Editing a nanobody against a DUF503 domain-containing protein

Target, a DUF503 domain-containing protein from Anaerolineaceae: MVIGILTLHIEIPGCRSLKEKRSQIKPVLTRLHREFNLSTAELDLQDHRSQAVIGAALLTSDRNVAQASLMNVLTYFENHWPDLPVLQHQIELI

Starting nanobody: EVQLVESGGGVVQPGGSLRLSCVASRIILSLSSNAWYRQTPGNQRDWLATINTYGRLYYADSVKGRFTVSRDNAKNTVYLQMNSLRPEDTALYYCRDVENDYWGQGTLVTVSS

Backbone model:
Amino acid sequence: MVIGILTLHIEIPGCRSLKEKRSQIKPVLTRLHREFNLSTAELDLQDHRSQAVIGAALLTSDRNVAQASLMNVLTYFENHWPDLPVLQHQIELI
Amino acid sequence: EVQLVESGGGVVQPGGSLRLSCVASRIILSLSSNAWYRQTPGNQRDWLATINTYGRLYYADSVKGRFTVSRDNAKNTVYLQMNSLRPEDTALYYCRDVENDYWGQGTLVTVSS
Repeated sequence: MVIGILTLHIEIPGCRSLKEKRSQIKPVLTRLHREFNLSTAELDLQDHRSQAVIGAALLTSDRNVAQASLMNVLTYFENHWPDLPVLQHQIELI
Repeated sequence: EVQLVESGGGVVQPGGSLRLSCVASRIILSLSSNAWYRQTPGNQRDWLATINTYGRLYYADSVKGRFTVSRDNAKNTVYLQMNSLRPEDTALYYCRDVENDYWGQGTLVTVSS
């Protein structure tokens, strides 16, 4: 049993309020959930007006499948939201 | 007493080039993402470019193809190469350590004939 977790620390440049940030982040979380059939959430920096930490998690029996799937999520995010810089990312397999 | 010091600003004709530098002290720039912003009077700072901790580059549409961000880790310096400058690029330019929210004092770029 493998739990894979992708963590993305991102910037939303020019974002000035938490309301504006939520309106930008919510569609991202919804689309990643739908596109990859995995759990998504905002994990940290909820009170930061222009940065966020978002996560995606999946359960599988194969570490290589988990790693590859989460790398696909990262690539998909970077391709579809090139205006949201990924400051750092982490993949953790438990 | 972290400091970020921008330099390289000046007066240039339209179509010209400038290279801005941002030298950091008391922090290591490569352990964070580094970004360039600019500001005109009466407006908020506009994001231009970011280089993240593993060297991936991001650009605002307004400067894509004209500006290039880079970093020299040995000199603890981040650069902004600005080509094909236009009068609307006239602004005060700032560098930023993004994760720690440190800002420089800015360097002025004036593009005029």

The site took in the target's strand residues H9, E11, Q51 and L87 to H89, loop residues including P13, R16, P85 and V86, and a helix bearing L74 and E78. The nanobody met it with its three CDR loops and framework residues Y37, Q44 and W47. Numbering runs sequentially along each chain rather than by an antibody scheme.

All structures and outcomes here were computed by a prediction model, and none was measured. Each round edited the nanobody and was compared with the working design, the best so far.

Round 1 made Y58M in CDR2, where the tyrosine lay against target P85 and hydrogen-bonded to the backbone of V86. By the model, the variant was about as likely to bind as before, and the starting design stayed. Its placement was uncertain, so the tie did not show that methionine could reproduce the tyrosine's contacts.

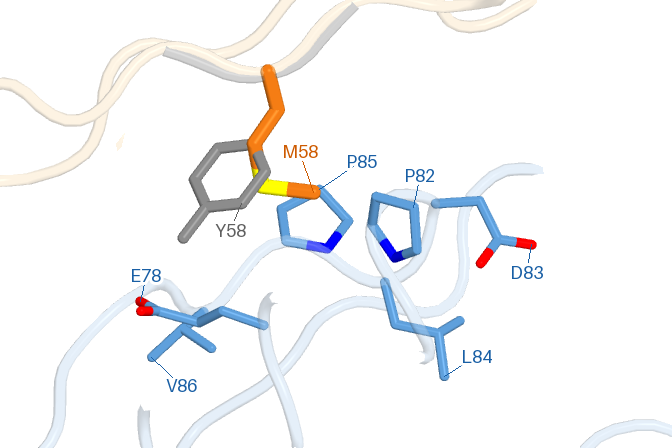
Y58M near target E78, P85 and V86, with the old side chain gray, the new one orange and target residues blue. These views use one predicted model apiece and draw its polar contacts as dashes; a bond that most other predictions lack is treated as absent in the text.

Round 2 made E99L in CDR3, replacing a glutamate that rested on target L87. The model judged this less likely to bind, and it was dropped. No reliable pose emerged, leaving it unexplained why a hydrophobic residue did poorly beside a leucine.

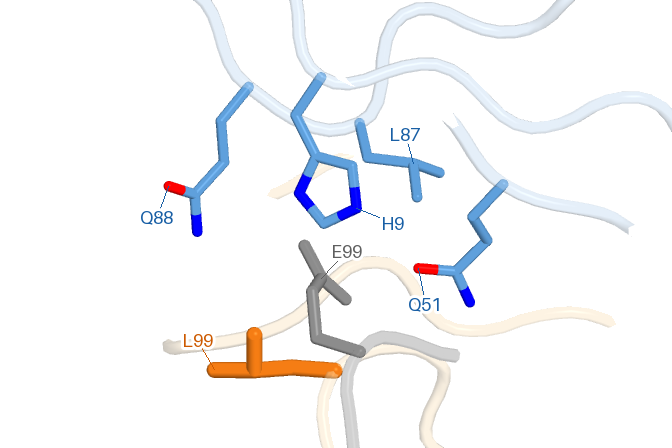
E99L with target H9, Q51, L87 and Q88.

Round 3 made V98G in CDR3. The valine touched target L87, and its backbone hydrogen-bonded to Q51. Binding became less likely in the prediction, and valine stayed. The complex was poorly defined, but glycine plausibly gave up nonpolar contact and loosened the loop.

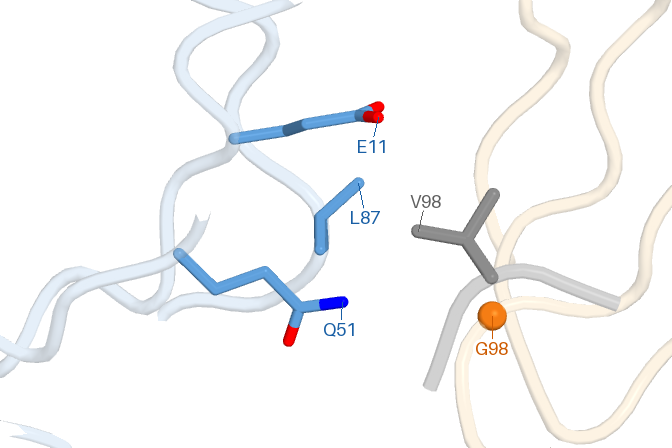
V98G with target E11, Q51 and L87.

Round 4 made S33V/Y54Q/V98Q/E99Q. S33 in CDR1, V98 and E99 all touched target L87, with S33 also bonding to its backbone and V98 to Q51, while Y54 in CDR2 lay on and bonded to H89. The set was predicted less likely to bind and was discarded. With no dependable pose, no single edit could be blamed.

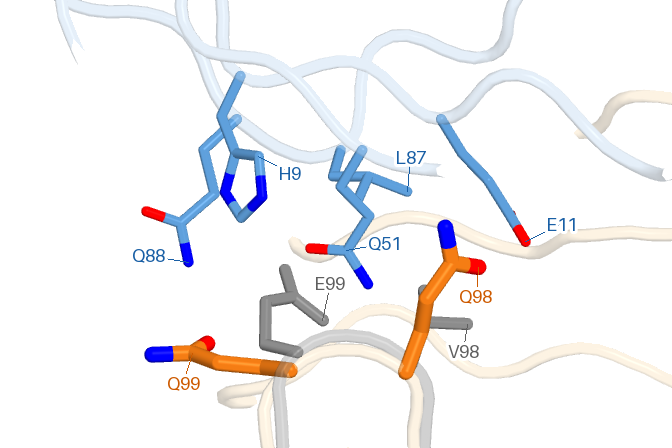
V98Q and E99Q with target H9, Q51 and L87.

Round 5 made Y54G, removing the side chain that covered and hydrogen-bonded to target H89. The model rated the variant less likely to bind, so it was not kept. It could not be placed with confidence, and losing the partner for H89 was a possible cause.

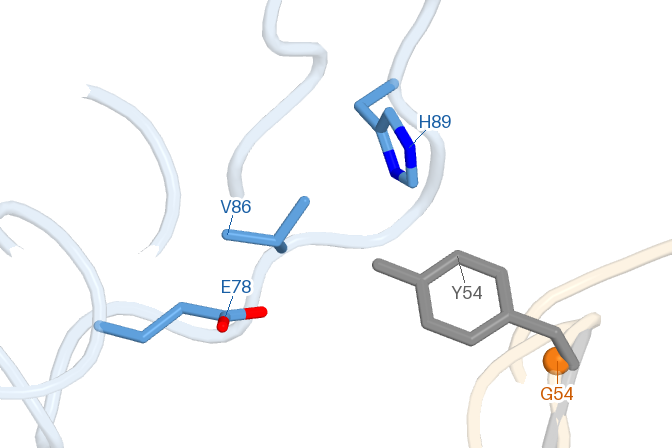
Y54G with target E78, V86 and H89.

Round 6 made T50M/R56N/R96N/V98F. T50 sat on target P85, R56 and R96 formed salt bridges with E78 and E11 respectively, and V98 met L87 and Q51. This variant came out less likely to bind in the model and was set aside. Its pose was unresolved. Losing the charge pairs may have hurt, though the larger side chains at 50 and 98 could also have.

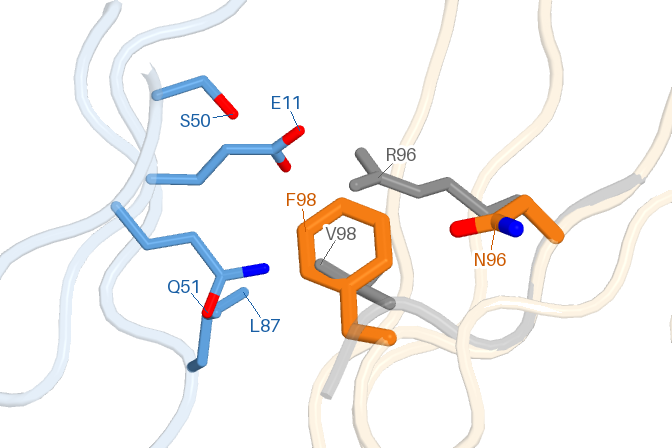
V98F and R96N with target E11, Q51 and L87.

Round 7 made Y54E, again at the tyrosine facing target H89. By the model it was more likely to bind, and it became the working design. E54 kept a hydrogen bond to H89 without the ring's packing. Nanobody Y58 gained packing on target E78 and V86, while R56 lost its packing on E78. Taken with the glycine result, this suggested that H89 favored a hydrogen-bond partner, a role a carboxylate fills well.

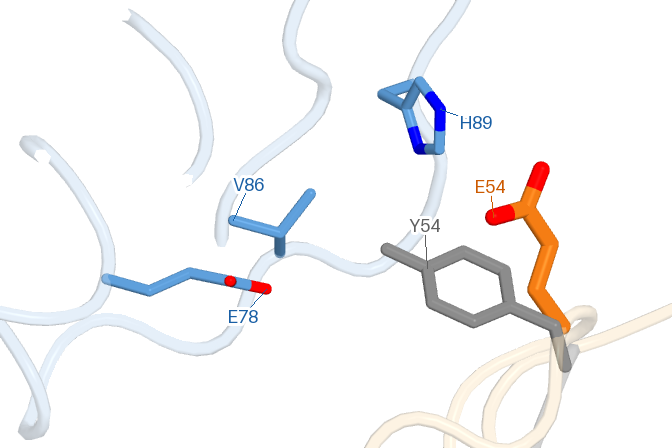
Y54E with target E78, V86 and H89.

Round 8 made G55D at a CDR2 position with no consistent target contact. The predicted likelihood of binding was essentially unchanged, and glycine stayed. The aspartate found no steady partner either, which probably explained the tie, although neighboring R56 regained packing on target E78.

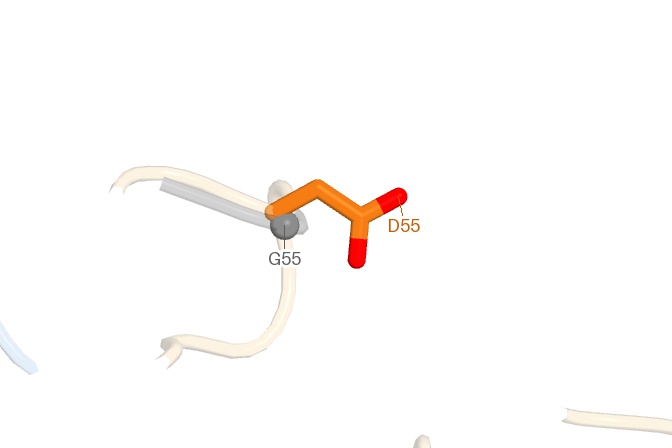
G55D, with no target residue close enough to be drawn.

Round 9 made E99L again, now alongside E54, with the glutamate at 99 still resting on target L87. The model found it far more likely to bind, and Y54E/E99L became the working design. L99 lay against L87, E54 added packing on target H89, and S33 lost its bond to the L87 backbone. Leucine against leucine probably buried nonpolar surface without the cost of desolvating a charge. Yet the same edit had lost in round 2, so its benefit apparently depended on E54, in a way the contacts did not explain.

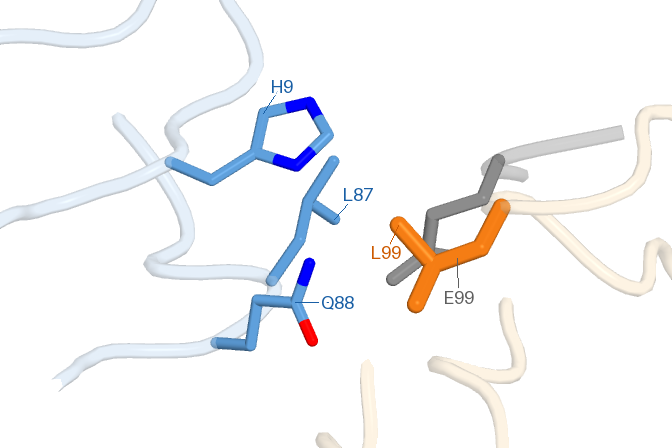
E99L with target H9, L87 and Q88.

Round 10 made S33Y, at the small CDR1 residue touching target L87. Predicted binding became far less likely, and serine stayed. The model settled on no clear pose, perhaps because a ring could not fit so close to the target strand.

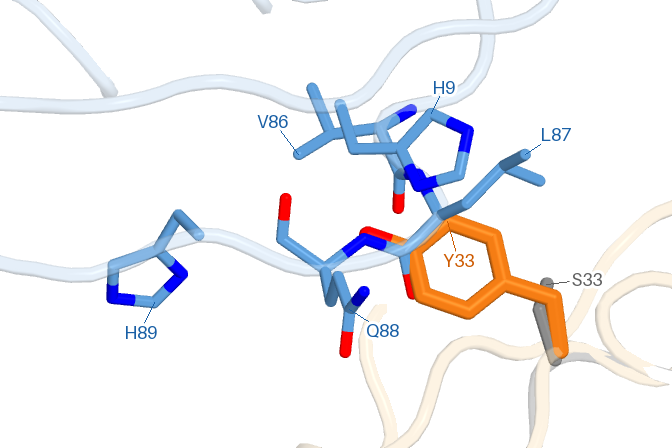
S33Y with target V86, L87, Q88 and H89.

Round 11 made Y59E in CDR2, where the tyrosine only grazed target P82. The variant was less likely to bind, by the model, and was dropped. E59 brushed P82 and D83, and S33 recovered its bond to the target L87 backbone. Repulsion from D83 was conceivable, but such faint contacts explained little.

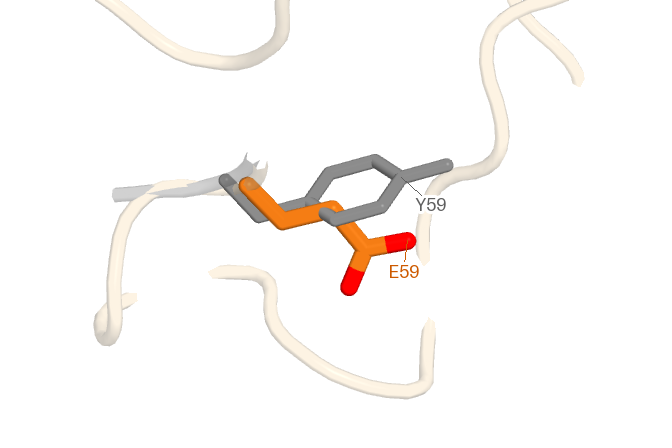
Y59E, with no target residue near enough to be drawn.

Round 12 made R56L in CDR2. The arginine lay along target L74 and formed a salt bridge with E78. The model scored the variant as far less likely to bind, and arginine stayed. No trustworthy pose remained. Leucine could in principle have touched L74, but offered nothing to the charge of E78.

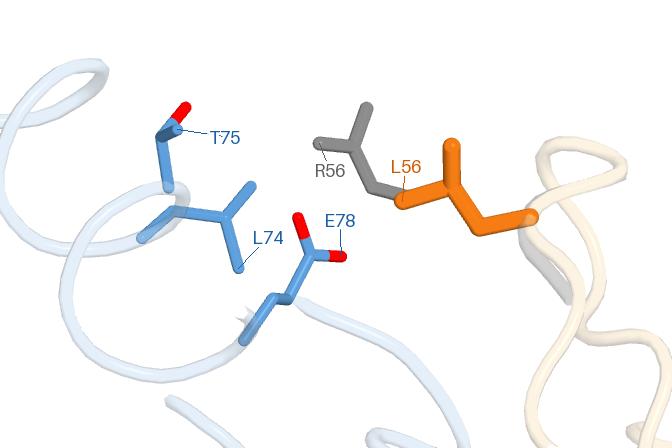
R56L with target L74, T75 and E78.

Round 13 made R56G, at the same arginine spanning target L74 and E78. This too was far less likely to bind in the prediction and was rejected. Its placement was again uncertain. Since both a hydrophobic side chain and none at all fared badly, arginine's charge and reach probably mattered.

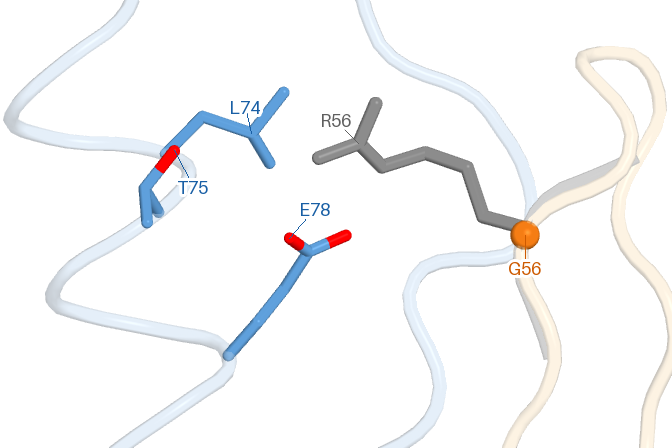
R56G with target L74, T75 and E78.

Round 14 made V98P, where the valine now only packed against target L87. The model considered it more likely to bind, and P98 joined the working design. Proline kept the L87 contact and restored the backbone hydrogen bond to Q51. Nanobody T53 gained contact with target Q88, and L99 with H9. The ring may have steadied CDR3 while supplying the compact nonpolar surface that glycine lacked.

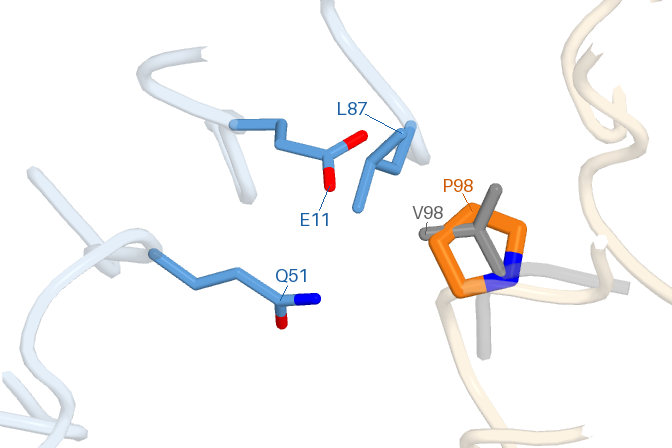
V98P with target E11, Q51 and L87.

Round 15 made T50S/T53I/R56Y/P98F. The threonines touched target P85 and Q88 respectively, R56 held L74 and E78, and P98 met L87 and Q51. By the model, binding was far less likely, and the set was discarded. No pose was convincing. Losing R56 might have been enough, given rounds 12 and 13, but the edits were not separated.

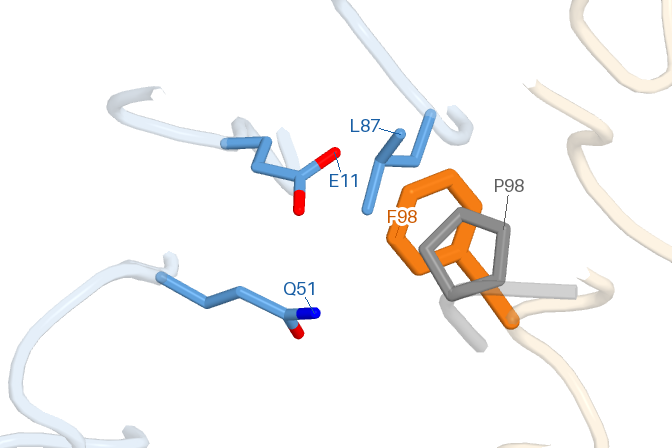
P98F with target E11, Q51 and L87.

Round 16 made R96D in CDR3, reversing the charge that paired with target E11. The variant was predicted far less likely to bind and was not kept. The nanobody adopted a different pose, with D96 hydrogen-bonded to target H48. Replacing a salt bridge with facing negative charges probably disfavored the original arrangement.

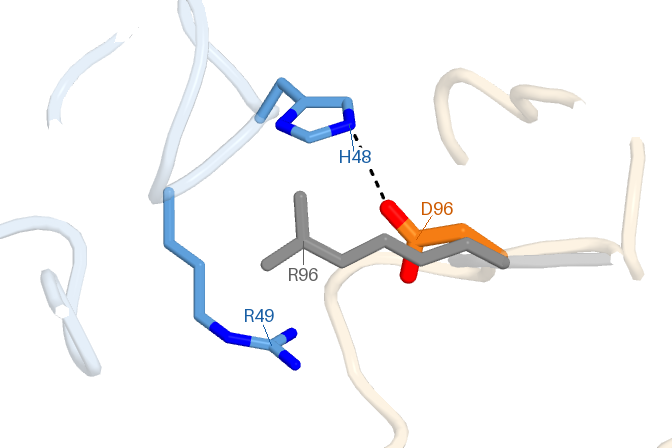
R96D with target H48 and R49.

Round 17 made S33V/T50F/N52A/P98S. S33, N52 and P98 flanked target L87, N52 also bonded to the V86 backbone and P98 to Q51, and T50 sat on P85. The model put this far less likely to bind, so the working design stood. The complex was ill defined. Crowding at 50 and loss of the N52 bond were both plausible, and neither was isolated.

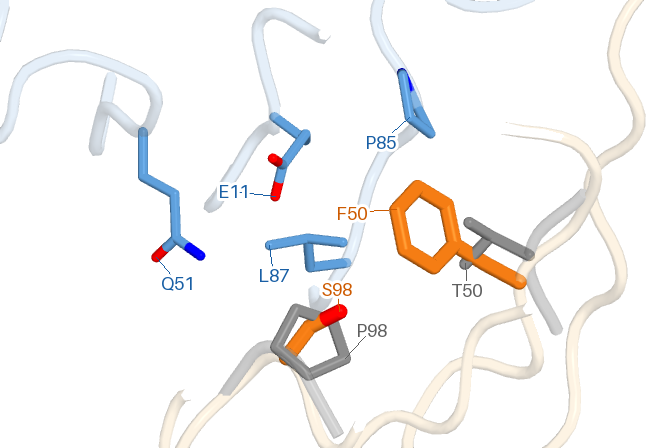
T50F and P98S with target Q51, P85 and L87.

Round 18 made S33A/E54D/G55D/P98V. S33 and P98 touched target L87, P98 also bonded to Q51, E54 lay against H89, and G55 had no steady partner. The combination was more likely to bind, by the model, and became the working design. A33 and V98 packed on L87, D54 hydrogen-bonded to H89, and D55 stayed free. The bond to Q51 was lost, as were the contacts of T53 with target Q88 and L99 with H9. A shorter acid or a small nonpolar residue at 33 may have fitted better, but no edit could be credited alone.

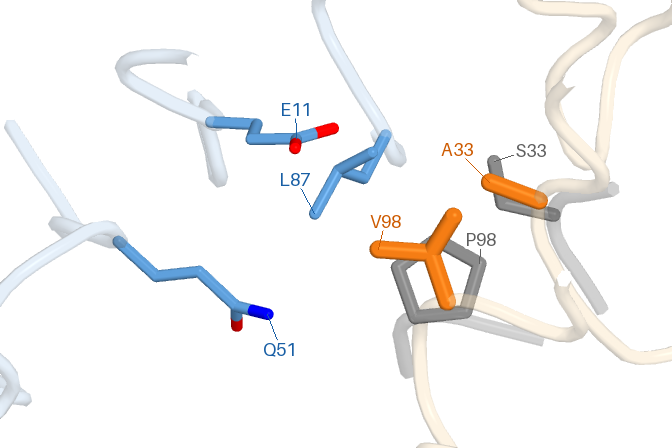
P98V and S33A with target E11, Q51 and L87.

Round 19 made Y58R. The tyrosine now hydrogen-bonded to target E78 and packed against E78, P85 and V86. The prediction was far less likely to bind, and tyrosine stayed. No firm pose was found. Arginine might have paired with E78, but probably suited the nonpolar P85 and V86 poorly, a reading consistent with methionine's earlier tie.

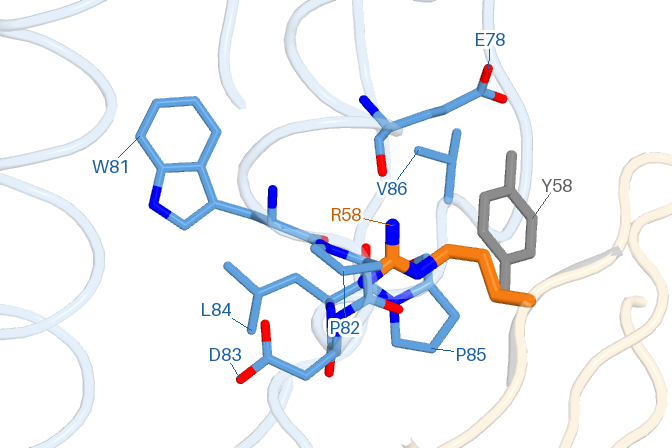
Y58R with target E78, D83, P85 and V86.

The best design overall came from round 18 and carried S33A/Y54D/G55D/E99L relative to the start. By the model it was far more likely to bind than the starting nanobody, and its interface was confidently predicted.

Final nanobody: EVQLVESGGGVVQPGGSLRLSCVASRIILSLSANAWYRQTPGNQRDWLATINTDDRLYYADSVKGRFTVSRDNAKNTVYLQMNSLRPEDTALYYCRDVLNDYWGQGTLVTVSS

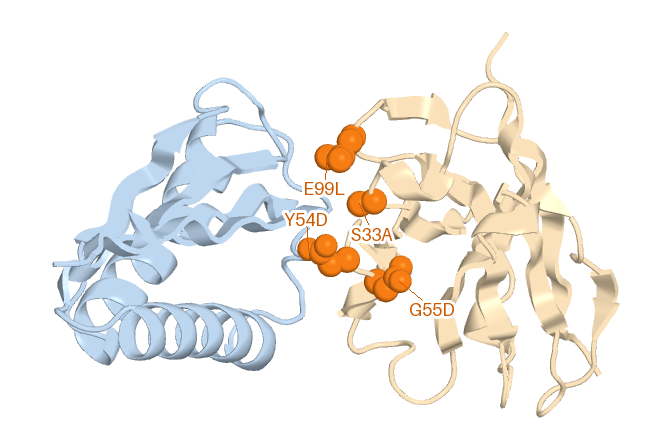
The whole final complex, with the target pale blue, the nanobody pale orange and side chains that differ from the start as orange spheres.

For this target, the predictions favored a nonpolar cluster around L87, with a small residue at nanobody position 33, valine or proline at 98, and leucine at 99 once 54 was acidic. They favored glutamate or aspartate at 54 facing target H89, arginines at 56 and 96 for target E78 and E11, and tyrosine at 58 over P85 and V86. Nanobody T50 and W47 also covered P85, N52 bonded to the V86 backbone, and Y37 and Q44 bonded to target E11 and R16, though none of these was edited alone.

The predictions disfavored losing either arginine, tyrosine at 33, glycine at 54 or 98, arginine at 58 and glutamate at 59. They also showed that an edit rejected in one background could be worth retrying after another part of the interface had changed.